# Side-chain swaps in a minibinder against a bacterial putative amidase domain-containing protein

Target, a putative amidase domain-containing protein (possibly one domain of it): MDYNFKKTDTELFPYNRINAYRYAKRWALDRNPRFYDFEDLGGDCTNFASQVLYAGGCPMNYTKWTGWYYNNLNDRAAAWTGVEYLYKFLINNKGRGPVGRLCDIKEIEIGDIVQLNFEQDNIFNHSPVVVRIERPINPDNIFIAAHTDDRFDYRLSNYYYTDIRFIHIEGYRY

Starting minibinder: QDKGLSRAERNERREELRDFINKLLDKAKEEGNEEVYKTLRHIQSKLVIMGFSVEKIKELFEEYGLEDLLEQ

Modelled complex:
């Protein structure tokens, strides 16, 4: 039963894309000291993306192991720092926190997540955040912010990726 | 290596390291050296995730047998 008594999607609150952008601009080339810097622990890109979503008003989901939350280095969800775990959380979240949807490139908006695979496997390994879009909409005209390697206003087509997916943030739930 | 550097100084240093890798990629592509090009692309992908530093570049170049390119 896909939506019996599920008017809960009417409870999606708007993702604040202006605040998301401001956060990304402030911290893309720096590190917010509230959060651990995962650069030396496999990369900081998804941690940064999660911080942007949080700045956009998305509350944490404290479901143990499968939620999306950060308290400190030793007390965080896999989805807060892991590329594939963030994807799975966003696409499947029926509770508190951000809700995402795989989308066509033309549906992307500022503050949305782009994920890249640089290898010849089916494992995505980078999570940049969209900060500017120009027309016509294509990878030459989408610009991102990312951690590890720190970038702001960086052209998406400058990455040498083998696969790409776009995650549109629908909003969030309390 | 990144100790004592401001974030701005660190970012400028990394831009130089990115340019170093990109120049090697351009040269390998121009020379038709497909195996070196593919290996450099793989190293670059790791550096995008891990961050560019002299230490990480040296480790990866040694791991993949490209240490001769460090003289540039």
């Amino acid at each position: 039963m896909d939506y019996n008594f599920k008017k809960t999607d009417t409870e999606l609150f708007p993702y604040n894309r202006i605040n998301a952008y401001r956060y990304a601009k402030r911290w893309a080339l720096d590190r917010n000291p509230r959060f651990y810097d995962f650069e030396d622990l496999g990369g900081d890109c998804t941690n940064f993306a999660s911080q942007v979503l949080y700045a956009g008003g998305c509350p944490m989901n404290y479901t143990k192991w499968t939620g999306w939350y950060y308290n400190n280095l030793n007390d965080r969800a896999a989805a807060w720092t892991g590329v594939e775990y963030l994807y799975k959380f966003l696409i499947n979240n029926k509770g508190r926190g951000p809700v995402g949807r795989l989308c066509d490139i033309k549906e992307i908006e500022i503050g949305d997540i782009v994920q890249l695979n640089f290898e010849q496997d089916n494992i995505f390994n980078h999570s940049p955040v969209v900060v500017r879009i120009e027309r016509p909409i294509n990878p030459d005209n989408i610009f991102i912010a990312a951690h590890t390697d720190d970038r702001f206003d960086y052209r998406l087509s400058n990455y040498y990726y083998t696969d790409i997916r776009f995650i549109h943030i629908e909003g969030y739930r309390y | 290596q990144d100790k004592g550097l401001s974030r701005a100084e660190r970012n400028e240093r990394r831009e130089e390291l990115r340019d170093f890798i990109n120049k090697l990629l351009d040269k390998a592509k121009e020379e038709g050296n497909e195996e070196v090009y593919k290996t450099l692309r793989h190293i670059q992908s790791k550096l995008v995730i891990m961050g560019f530093s002299v230490e990480k570049i040296k480790e990866l170049f040694e791991e993949y047998g490209l240490e001769d390119l460090l003289e540039q």

All structures and effects on binding were computed rather than measured.

## Helix 1, the end of helix 2 and the adjoining loop

The first variant combined the binder swaps R7A and F52L and was computed to be unfavorable. R7, in helix 1, had lain against target L29, D30 and R31 and formed a salt bridge with D30; alanine kept only an uncharged contact with D30. In the loop, F52 had rested on target D149, whereas leucine merely grazed target E39 and D40. Either loss could have mattered, and the starting design remained the parent sequence.

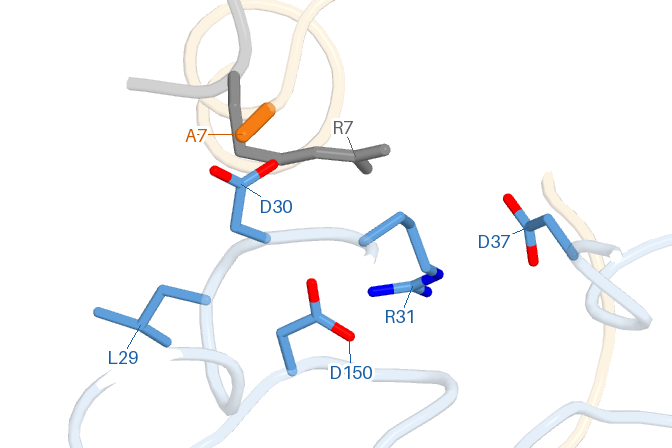
R7A near target L29, D30 and R31, with the old side chain in gray, the new one in orange and target residues in blue. These views use one predicted model apiece and draw its polar contacts as dashes; the discussion ignores those that don't recur across predictions.

I49E, in helix 2, was computed to be unfavorable. Isoleucine had nestled against target F118 and N125, but with glutamate the binder could not be placed reliably. A charged group was probably a poor match for the aromatic ring of target F118.

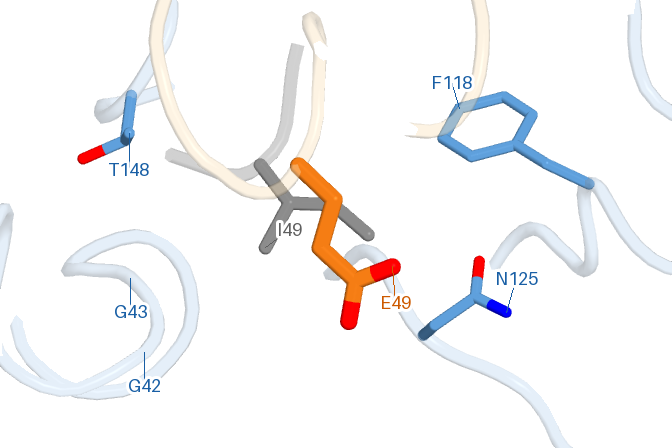
I49E beside target F118, N125 and T148.

The loop swap S53R was computed to be favorable. Serine had made no lasting contact, whereas arginine reached target E39 and D40 and formed salt bridges with both. Its length and positive charge apparently suited this acidic patch, and the variant became the parent sequence.

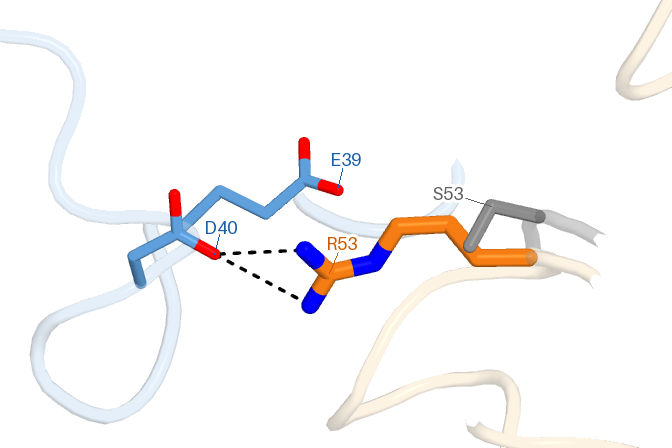
S53R with target E39 and D40.

Together, H42R and F52K were computed to be strongly unfavorable. In the parent sequence, H42 had only brushed target F118 and E119, while F52 had covered target D149. The variant yielded no dependable binding geometry, so contacts could not show which swap was responsible, and neither was kept.

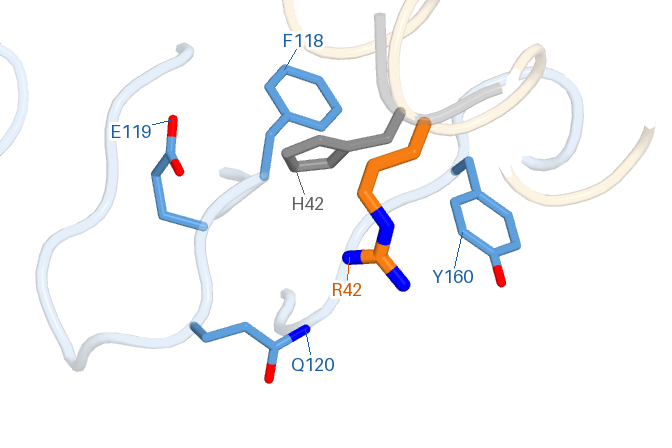
H42R near target F118, E119 and Y160.

A variant carrying S45R, F52V and R53K was also computed to be strongly unfavorable. S45 had sat against target F118 and hydrogen-bonded to the backbone of target Y160, F52 had contacted target D149, and R53 had bridged to target E39 and D40. With all three replaced, the binder's placement became uncertain and the separate effects could not be resolved.

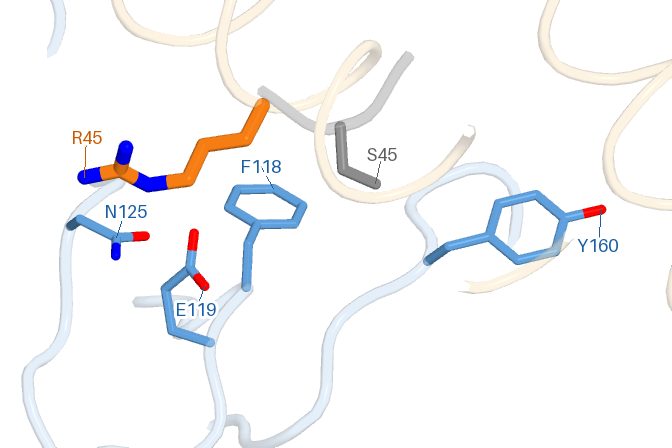
S45R among target F118, E119, N125 and Y160.

## The helices facing the target's aromatic and acidic residues

R41P was computed to be roughly neutral. Proline leaned on target Y160 as arginine had, and elsewhere binder R7 lost its packing against target R31. Although proline often disrupts helices, it carried no clear predicted cost at this point in helix 2. The parent sequence kept R41.

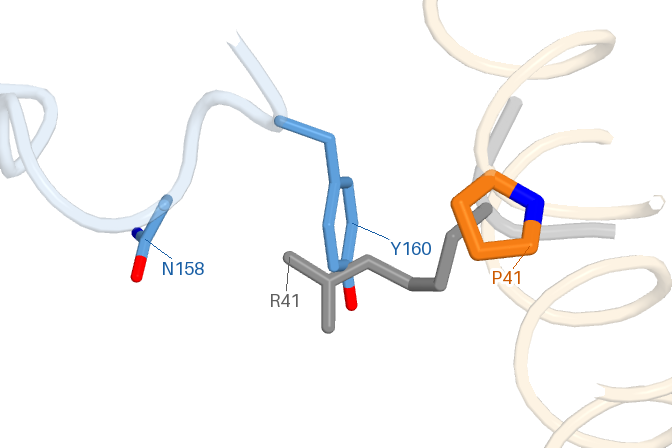
R41P next to target N158 and Y160.

Pairing R7H with V48Q was computed to be unfavorable. Histidine exchanged the salt bridge to target D30 for hydrogen bonds to target D150 and the L29 backbone. V48 had fitted among target F118, H126 and Y159; glutamine retained only Y159 of these, though it kept the backbone hydrogen bond with target D149 and added a bond to target Y154. The new polar contacts may not have repaid the lost packing and charge pairing, and both swaps were discarded.

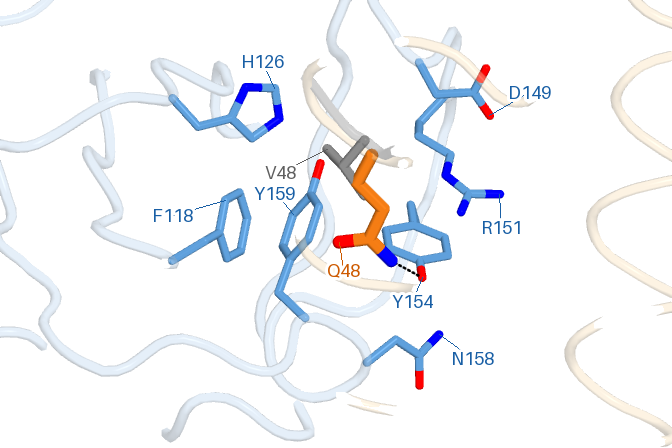
V48Q amid target F118, H126, D149, Y154 and Y159.

On its own, H42L was computed to make essentially no difference and was not retained. Histidine had skimmed target F118 and E119, and leucine made only a glancing contact with E119, suggesting that neither side chain contributed much.

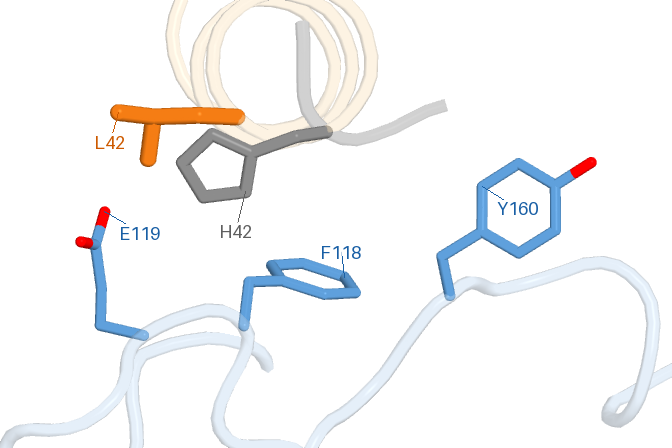
H42L alongside target F118, E119 and Y160.

The combination of S45R and I49V was computed to be unfavorable. R45 touched target F118 and Y160, but the hydrogen bond from this position moved from the Y160 backbone to that of F118. The shorter V49 kept target F118 while losing target H126 and a backbone hydrogen bond to target T148. Binder K46 also lost its salt bridge with target E119, so several losses along helix 2 may have contributed.

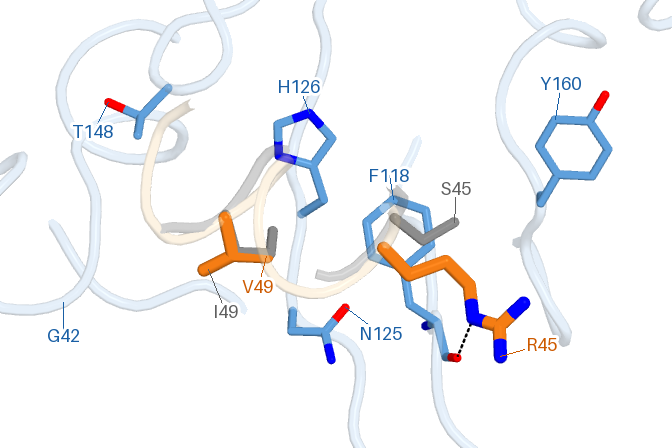
I49V and S45R with target F118, H126, T148 and Y160.

R41Y with V48L was computed to be strongly unfavorable, leaving the parent sequence unchanged. R41 had rested on target Y160, and V48 had occupied the space among target F118, H126 and Y159. Leucine may have been too bulky there, but the variant had no trustworthy modelled arrangement, and an effect of the new tyrosine could not be excluded.

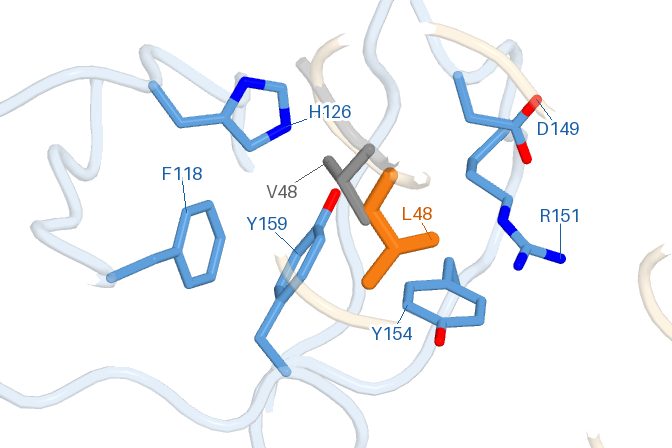
V48L surrounded by target F118, H126, D149 and Y159.

When H42R accompanied I49L, the variant was computed to be favorable, and both swaps entered the parent sequence. Arginine turned the marginal contact at position 42 into a salt bridge with target E119. Leucine preserved the packing against target F118 and H126 and extended it to target N125. Either could have supplied the gain. H42R had also appeared in the strongly unfavorable variant with F52K, which suggested that F52K was the likelier cause of that loss.

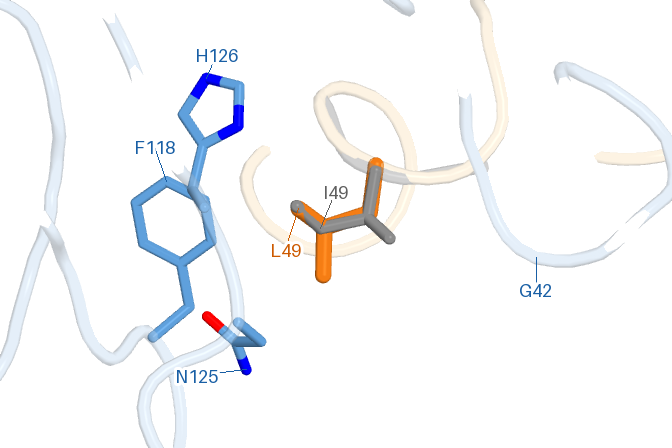
I49L beside target F118, N125 and H126.

## The junction of helix 2 and the loop

M50H and F52N were jointly computed to be strongly unfavorable. Position 50 stayed peripheral, with methionine grazing target E39 and T148 and histidine only T148. N52 hydrogen-bonded to target D149 where the phenyl ring had packed. A small polar group was plausibly a poor substitute for that broad surface, although these modest contact changes did not fully explain the size of the effect.

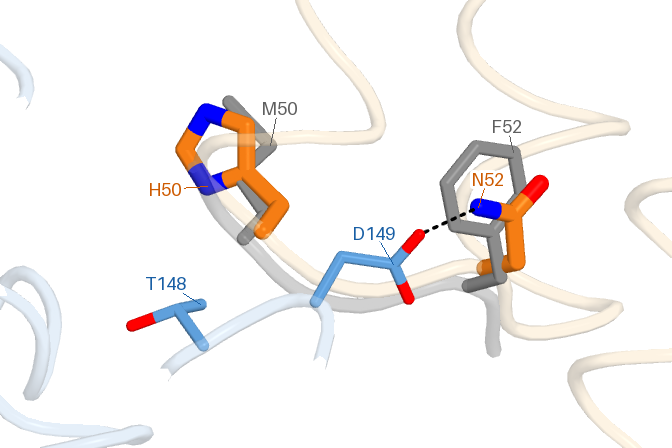
F52N and M50H near target T148 and D149.

The variant with S45F and G51D was likewise computed to be strongly unfavorable and was set aside. No reliable binding arrangement emerged. S45 had fitted against target F118 while bonding to the Y160 backbone, and G51 had lightly touched target E39 and T148. Phenylalanine may have crowded the first site, or aspartate may have been repelled by target E39 or strained the binder's loop.

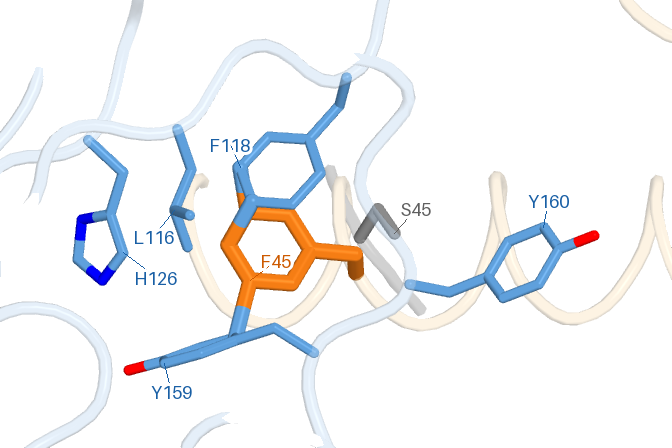
S45F among target L116, F118, H126, Y159 and Y160.

## Helix 1 at target L29 and D30, with swaps in other helices

The triple swap R7Q, V36K and E62K was computed to be favorable and became the parent sequence. Glutamine gave up the salt bridge with target D30 but stayed against that residue, hydrogen-bonded to the target L29 backbone and removed a positive charge from beside target R31. Binder positions 36 and 62, in helices 2 and 3, made no persistent target contact before or after. The local change at Q7 could explain the gain, but so could a more positive binder facing an acidic site.

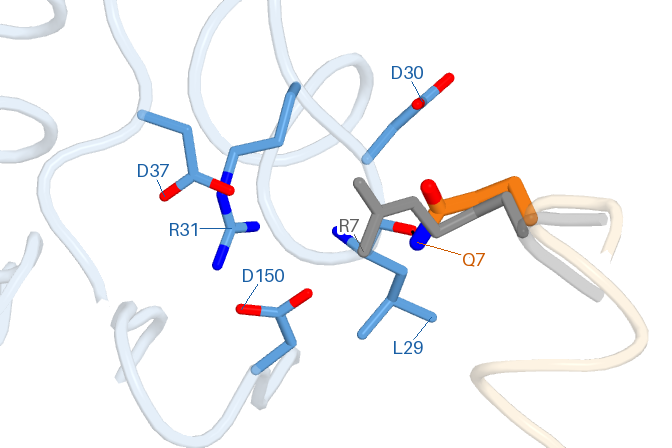
R7Q with target L29, D30 and R31.

Q7K combined with L49N was computed to be strongly unfavorable, and neither swap was carried forward. Lysine restored the salt bridge with target D30 but lost the hydrogen bond to target L29. Asparagine bonded to the target N125 backbone while forfeiting leucine's packing against target F118, N125 and H126 and the backbone bond to target T148. Losing that nonpolar contact was the likelier cause, in keeping with I49E, though L49N was not tested alone.

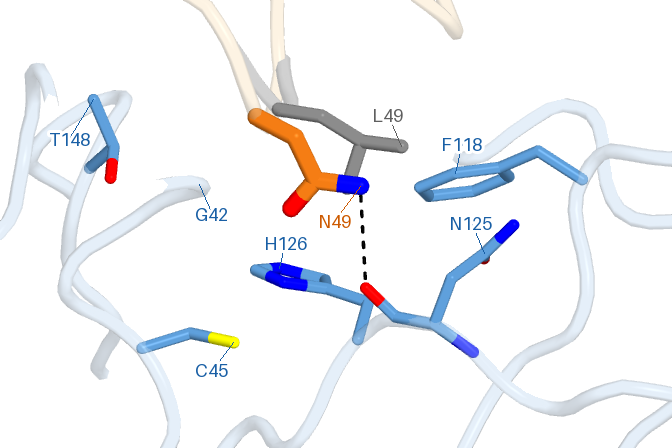
L49N near target F118, N125, H126 and T148.

## The whole interface

The best design carried R7Q, V36K, H42R, I49L, S53R and E62K. It was computed to be far more favorable than the start, and its interface was predicted with confidence.

Final minibinder: QDKGLSQAERNERREELRDFINKLLDKAKEEGNEEKYKTLRRIQSKLVLMGFRVEKIKELFKEYGLEDLLEQ

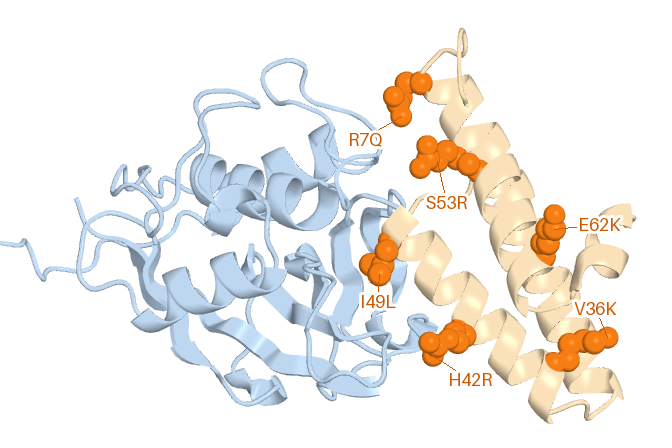
The final complex, with the target in pale blue, the binder in pale orange and side chains that differ from the start as orange spheres.

The predictions favored a nonpolar center on helix 2, with binder V48 and L49 against target F118 and H126, and V48 also meeting target Y159 and the D149 backbone. Around it they favored a small serine at position 45, bonded to the target Y160 backbone, and an aromatic F52 on target D149. Every variant altering binder position 45, 48 or 52 was unfavorable, although each also carried another swap.

At the edges, the predictions favored long, positive side chains facing acidic residues. The clearest case was binder R53 with target E39 and D40. Binder R42 and K46 paired with target E119, while the unvaried R10 and R14 paired with target E39, and R18 with target D149. Binder position 7, near both target D30 and R31, accommodated a neutral, hydrogen-bonding glutamine, and position 41 tolerated even proline.

The predictions argued most directly against a negative charge at binder position 49. Combined swaps also cautioned against polar side chains at 48 or 49, extra bulk at 45 or 48, an acidic residue at 51 and loss of the aromatic ring at 52.